# Side-chain edits in a minibinder against a BrnT family toxin

The target was a bacterial BrnT family toxin.

Target sequence: MNANVSFEEAKTVFDNPLAVIFTDEAHSTDESREIIIGHSQRNRLMLIAFTERQDSIRIISARPATRQEREDYEQNAL

Starting binder sequence: NNENEKNSPDTIPFTPAFVRIIRTAEAEVRAGVSIESVVEAATVEIKKHVRENSISLPAQVQIVTRRLERILQ

Predicted structure:
């Protein structure tokens, strides 16, 4: 309905070896929330919030990175 | 039928092997096996699984490795 980023594209970020994962404990209430940032197979830098389940990962939200987030990501890739 | 799909749009399953590797490491720690031995054995199993199945699961490897590091504490 509001497919700003398709699920299929978001999943491809998890296949990218250059993607970086952070824990977002400040926003966790009932479940741990984590962030992955990396390029999709369409070569867009994505920021994806996800949570771990017992035997899976559930994507909470996905969007293209902002310009500031891209600059921060590219600086750390050095 | 269609509700039995584990390929739902927002879910990525861990491999059963990764789940089992973590559970085994946790059980070994509780049983008093040295942390060094537990981590080395789990690392060997992770590398074996990655080689046998694919190198296309880099986020799952990172996530599982991060869990093992917590056990090491």
């Amino acid at each position: 309905m509001n497919a700003n980023v398709s699920f299929e594209e978001a999943k491809t970020v998890f296949d990218n070896p250059l993607a970086v994962i952070f824990t977002d404990e400040a926003h966790s209430t009932d479940e741990s929330r984590e962030i992955i940032i990396g390029h999709s197979q369409r070569n867009r830098l994505m920021l994806i919030a996800f949570t771990e389940r017992q035997d899976s990962i559930r994507i909470i939200s996905a969007r293209p990175a902002t310009r500031q987030e891209r600059e921060d990501y590219e600086q750390n890739a050095l | 039928n269609n509700e039995n799909e584990k390929n739902s749009p927002d879910t990525i399953p861990f491999t059963p092997a990764f789940v089992r590797i973590i559970r085994t490491a946790e059980a070994e720690v509780r049983a008093g096996v040295s942390i060094e031995s537990v981590v080395e054995a789990a690392t060997v199993e992770i590398k074996k699984h990655v080689r046998e199945n694919s190198i296309s699961l880099p986020a799952q490897v990172q996530i599982v490795t991060r869990r093992l590091e917590r056990i090491l504490q």

All structures and outcomes here were computed predictions, and none came from an assay.

## T11K+I12F

The binder was modified through T11K+I12F, and its predicted affinity for the target fell. In the starting sequence, which served as the parent, binder I12 lay against target K11 and F14 and made a backbone hydrogen bond with target I57. Its strand neighbor T11 only grazed the target. The variant could not be placed reliably, so its contacts offered no explanation, and neither edit could be blamed alone.

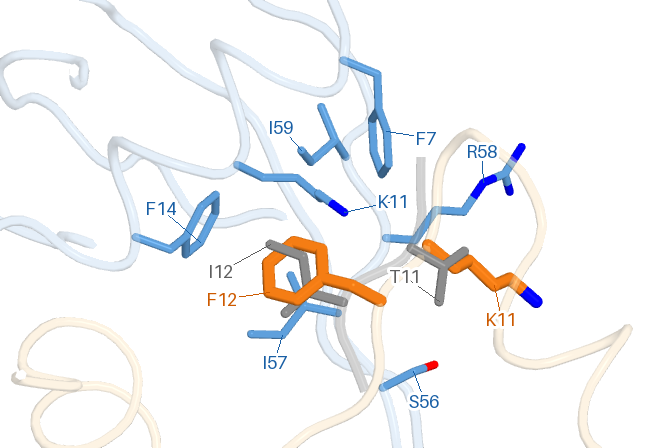
I12F and T11K are shown near target K11, F14, I57 and R58, with old side chains in gray, new ones in orange and target residues in blue. Dashes in these pictures mark polar contacts in a single prediction; only those that persist from model to model count as bonds in the text.

## I12E+S56H

With I12E+S56H, modeled affinity dropped below that of the parent sequence. Binder S56, in a loop, had only brushed target D15, and the new complex was too uncertain to interpret. A charge at binder position 12 may have been unsuitable beside the ring of target F14, although the histidine could also have contributed.

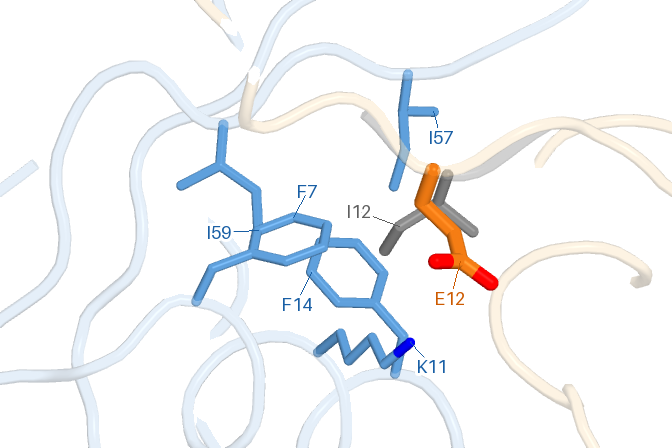
I12E is shown with target F7, K11, F14, I57 and I59.

## P9H+D10E

When P9H+D10E was modeled, the stability of the complex was essentially unaffected, and the parent sequence was retained. In this binder loop, H9 lost the proline's contact with target F7, while E10 picked up F7 and gave up the aspartate's packing and salt bridge with target R58. The backbone bond to target I59 survived, and binder T11 now leaned on target R58. These exchanges may have balanced out.

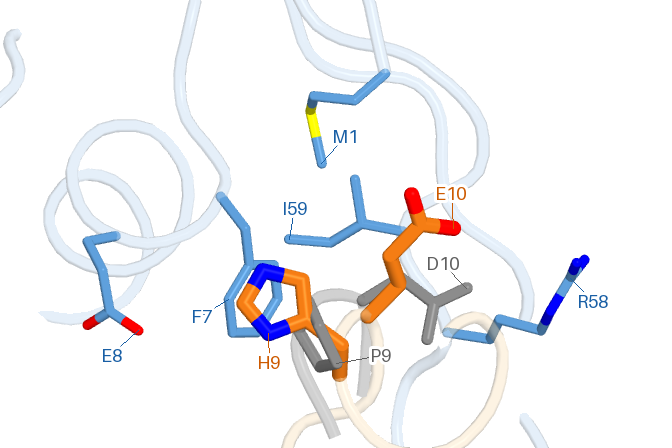
D10E and P9H are shown near target F7, E8, R58 and I59.

## R23Y+Q62L

R23Y+Q62L in the binder was predicted to leave affinity about the same, and it was not carried forward. Binder R23, in the first helix, had skimmed target Q54, and the tyrosine found no lasting partner. In the third helix, L62 still rested on target I21 but lacked the glutamine's hydrogen bond to the backbone of target A19. That bond therefore seemed dispensable here.

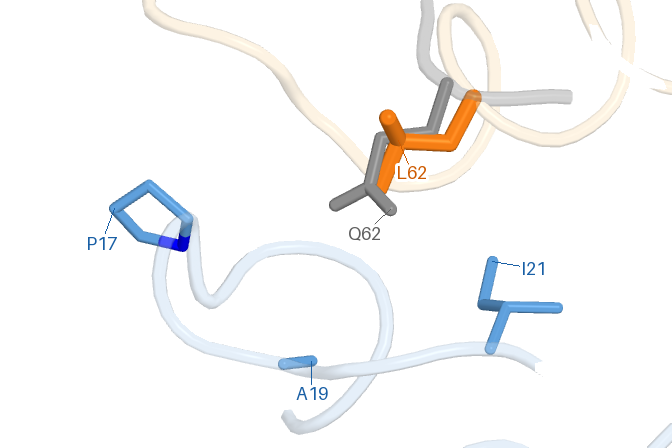
Q62L is shown with target P17, A19 and I21.

## D10N+S54P

Once the binder took on D10N+S54P, its predicted engagement with the target was enhanced, and this variant became the parent sequence. Binder N10 kept the backbone bond to target I59 and traded packing and a salt bridge with target R58 for packing on target F7. Binder loop position 54 had no consistent target contact before or after. Proline may have stiffened that loop, but the two contributions could not be separated.

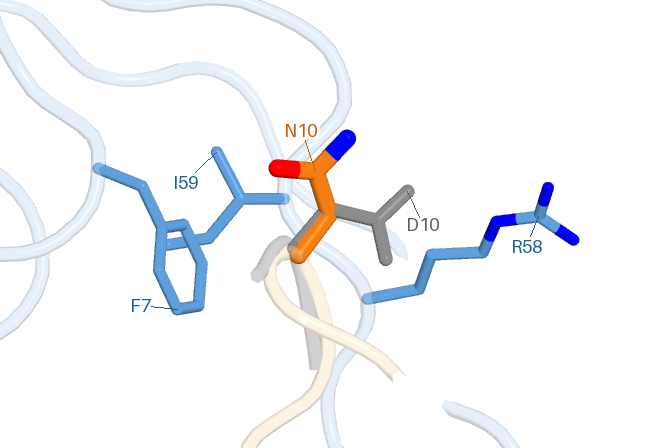
D10N is shown with target F7, R58 and I59.

## I55L

The computed outcome of I55L for engagement of the target was no appreciable change, so the parent sequence stood. Neither isomer held a contact with the target from this binder loop, consistent with a neutral swap. Elsewhere, binder R66 lost a hydrogen bond to the backbone of target I21 at no evident cost.

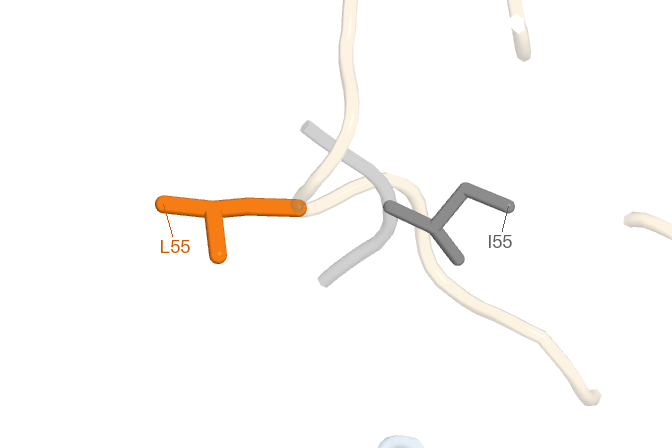
I55L is shown with the old binder laid onto the new pose and no target residue close enough to draw.

## P58S

The binder was altered through P58S, and its predicted affinity rose sharply, making this variant the parent sequence. In the binder's third helix, P58 had lain across target D15, N16 and P17, whereas S58 packed only on P17. The backbone bond with target F14 passed from binder A59 to binder S56, and the backbones of binder P9 and T11 gained hydrogen bonds to target K11.

Binder A59 and I63 lost their packing on target F14 and I21, respectively. Proline restricts the backbone, so removing it plausibly let the binder settle into a better arrangement for hydrogen bonding, even far from the edit.

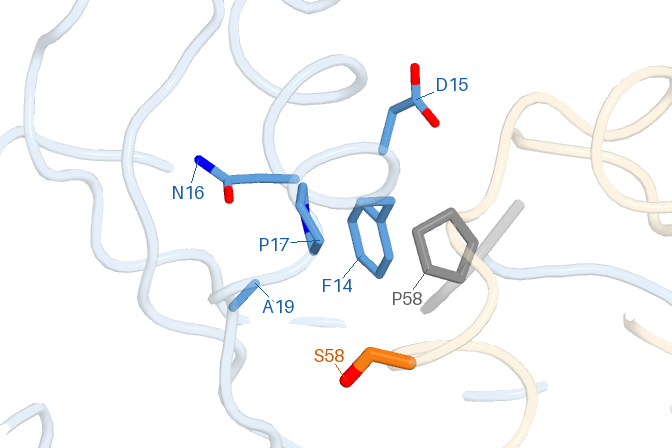
P58S is shown with target F14, D15, N16, P17 and A19.

## I12Q+V19L

With I12Q+V19L, computed affinity fell, and the variant was set aside. Binder Q12 kept its backbone bond with target I57 and packed on that residue, but lost the isoleucine's contacts with target K11 and F14. In the binder's first helix, L19 touched target D55 as valine had. A polar amide replacing nonpolar packing at position 12 was the likelier cause, though it was not tested alone.

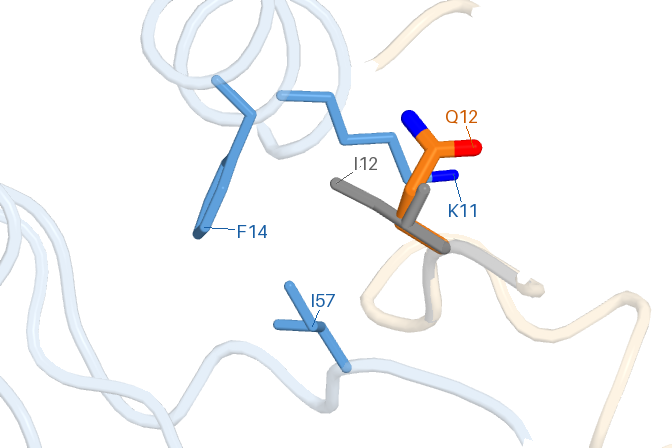
I12Q is shown with target K11, F14 and I57.

## F14L

When F14L was modeled in the binder, the complex was strongly destabilized, and the parent sequence kept its phenylalanine. Leucine at this loop position preserved both the backbone bond with target D55 and the packing along target D55, S56 and I57. The local contacts thus did not explain the result.

Farther away, binder T11 and S56 lost hydrogen bonds with target K11 and F14, and binder R23 lost a salt bridge with target D55. Binder A59 and I63 gained packing, suggesting a partial return to the arrangement seen before P58S.

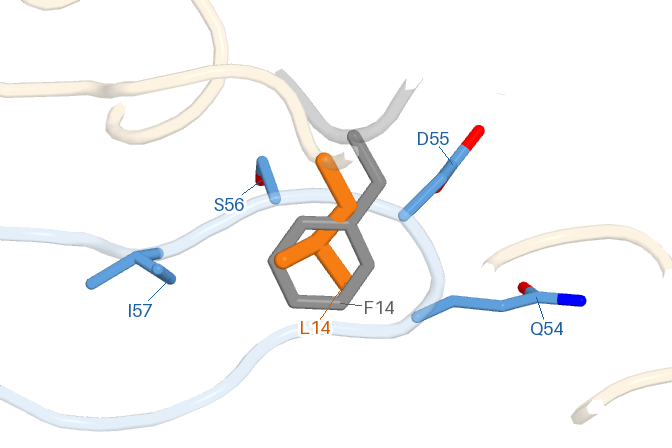
Binder F14L is shown with target Q54, D55, S56 and I57.

## N10Y+I55V

N10Y+I55V in the binder was predicted to lower affinity and was not kept. In the current parent sequence, N10 packed on target F7 and R58, and its side chain hydrogen-bonded to R58 and the backbone of target I59. Tyrosine retained only the F7 packing and the bond between backbones, while binder P9 and T11 lost their bonds to target K11. Binder position 55 stayed marginal, so the missing amide seemed the more probable cause.

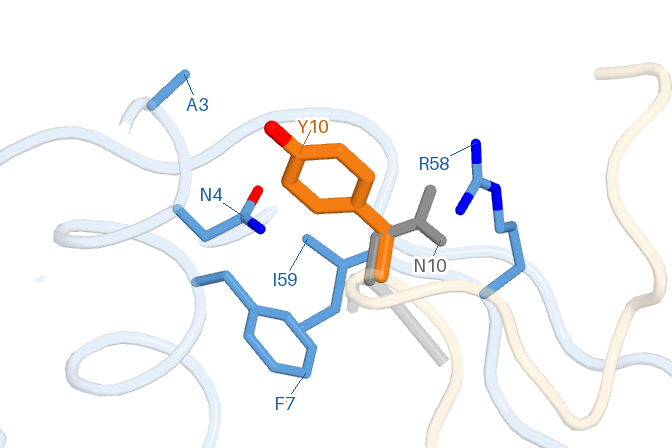
N10Y is shown with target A3, N4, F7, R58 and I59.

## N53S+A59V

After the binder took on N53S+A59V, its modeled engagement improved, and both edits entered the parent sequence. In the third helix, A59 had scarcely reached the target, whereas V59 packed on target F14 and I36. Binder S56 and S58 gained hydrogen bonds to the backbones of target N16 and P17, although the S56 side chain's bond to target F14 and binder R23's salt bridge were lost.

Binder loop position 53 only grazed target D15 in either form. Better filling of a hydrophobic patch by valine was a reasonable inference, but no variant isolated it.

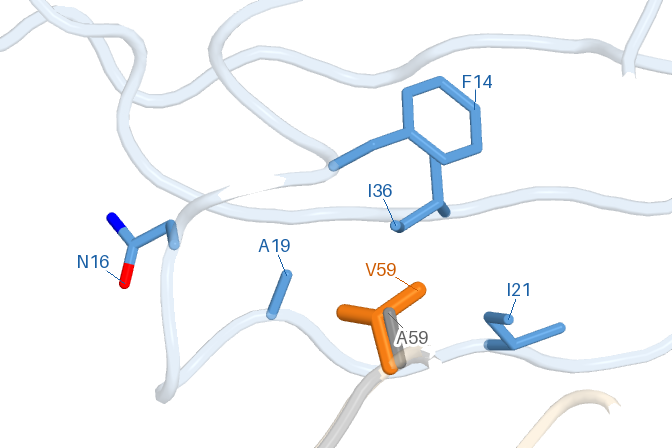
A59V is shown with target F14, N16, A19, I21 and I36.

## I12M

The predicted outcome of I12M was essentially no change in engagement, and isoleucine stayed. Methionine reproduced the packing on target K11 and F14 and the backbone bond with target I57, while binder R23 regained its salt bridge with target D55. The site apparently accepted a flexible nonpolar side chain of similar size.

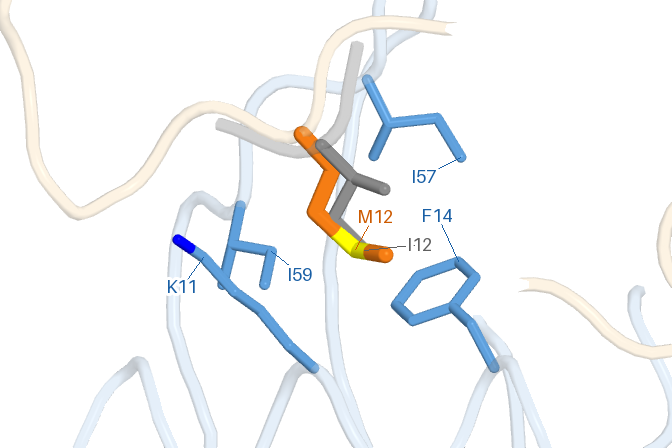
I12M is shown with target K11, F14, I57 and I59.

## S56Y+V59D

The binder was changed through S56Y+V59D, and its computed affinity fell steeply, leaving the parent sequence in place. Binder Y56 spread over target D15, N16 and P17 but lacked serine's bond to the N16 backbone. Binder D59 made only glancing contacts where valine had packed on target F14 and I36. Binder P9, N10 and T11 also lost hydrogen bonds, and contacts gained elsewhere did not compensate. A carboxylate is costly to strip of water beside a nonpolar patch, which may explain the drop, though the tyrosine could have shared responsibility.

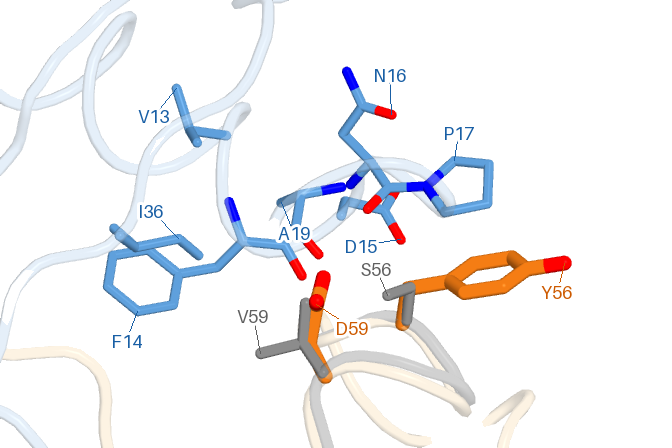
S56Y and V59D are shown near target F14, D15, N16, P17 and I36.

## N10D+R66V

With N10D+R66V, predicted affinity stayed about where it was, and neither edit was adopted. Binder D10 formed a salt bridge with target R58 in place of the amide's bond to the target I59 backbone. In the third helix, V66 merely packed on target T23, whereas arginine had lain on target I21 and F22, hydrogen-bonded to T23 and paired with target E34. Binder R70 also lost its salt bridge with target E52. Either these helix contacts mattered little, or the aspartate offset their loss.

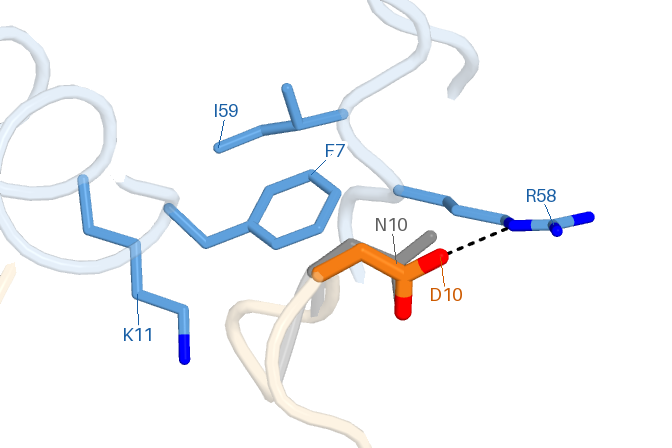
N10D is shown with target F7, K11, R58 and I59.

## I12W+I55H

When I12W+I55H was modeled, the complex was greatly destabilized, and the variant was dropped. Binder W12 kept the isoleucine's contacts and added packing on target I57, while binder H55 came to rest on target F14. However, binder T11 lost its bond to target K11, and binder V59 no longer packed on target I36. Extra bulk around target F14, from either edit, may have disturbed the fit.

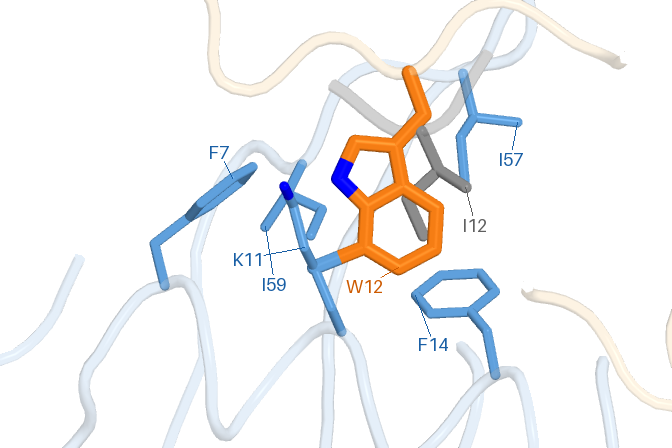
I12W is shown with target F7, K11, F14, I57 and I59.

## N10D+F14L

N10D+F14L in the binder was predicted to leave affinity roughly intact, and the parent sequence remained. Binder D10 again exchanged a hydrogen bond for the salt bridge with target R58, and binder L14 preserved the contacts along target D55, S56 and I57. The distant losses that had accompanied F14L alone did not recur. The cost of leucine therefore seemed to depend on context, with D10 or the intervening N53S+A59V possibly cushioning it.

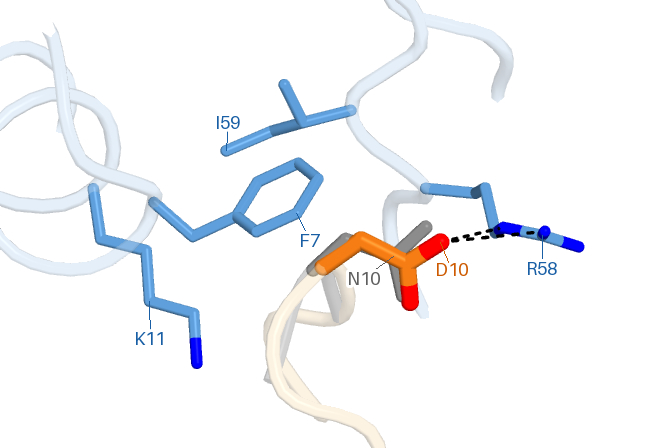
N10D is shown beside target F7, K11, R58 and I59.

## E5D+F14R

Once the binder took on E5D+F14R, its predicted engagement was impaired, and the edits were discarded. Binder loop position 5 lost a faint contact with target S56. Binder R14 kept the phenylalanine's contacts and added a salt bridge with target E52. Some packing was gained elsewhere, but binder R67 lost its hydrogen bonds to the backbones of target R53 and Q54. The new arginine may have competed with R67, although its effect was not separated from that of E5D.

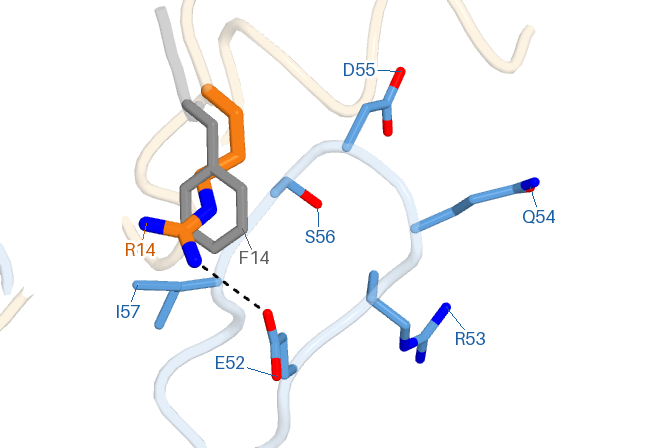
Binder F14R is shown with target E52, R53, Q54, D55, S56 and I57.

## D10N+N53S+S54P+P58S+A59V

The best design overall combined D10N+S54P, P58S and N53S+A59V. It was predicted to bind far better than the starting sequence, and its interface was modeled with confidence.

Final binder sequence: NNENEKNSPNTIPFTPAFVRIIRTAEAEVRAGVSIESVVEAATVEIKKHVRESPISLSVQVQIVTRRLERILQ

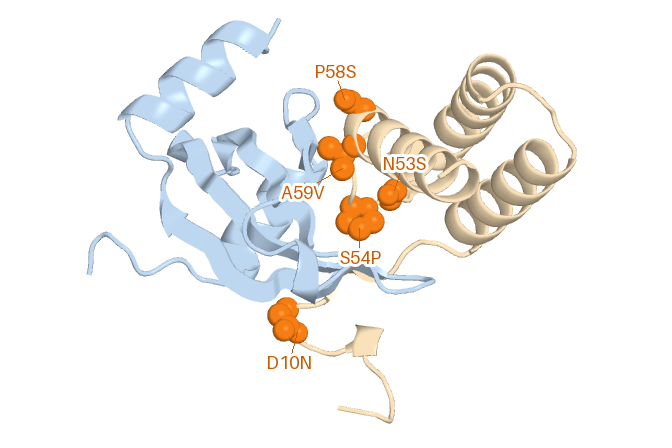
The whole final complex is shown with the target in pale blue, the binder in pale orange and the side chains that differ from the start as orange spheres.

## What the predictions favored for this target

The predictions favored a binder whose positions 10, 12 and 14 paired, backbone to backbone, with target I59, I57 and D55. Position 10 suited a small polar residue, asparagine or aspartate, and position 12 a medium nonpolar one, isoleucine or methionine. Phenylalanine was the most dependable choice at position 14, where leucine was tolerated in only one setting.

Around target F14 through P17, they favored serines at binder positions 56 and 58 for hydrogen bonding to the backbone, with valine at 59 against target F14 and I36. Farther along that helix, binder Q62 bonded to the target backbone, and binder R66, R67 and R70 met the acidic patch of target E34 and E52, although Q62 and R66 were replaceable in paired edits.

The clearest thing to avoid was proline at binder position 58. Paired edits also argued, less directly, against aromatic, polar or charged residues at 12, tyrosine at 10, arginine at 14, and tyrosine at 56 together with aspartate at 59.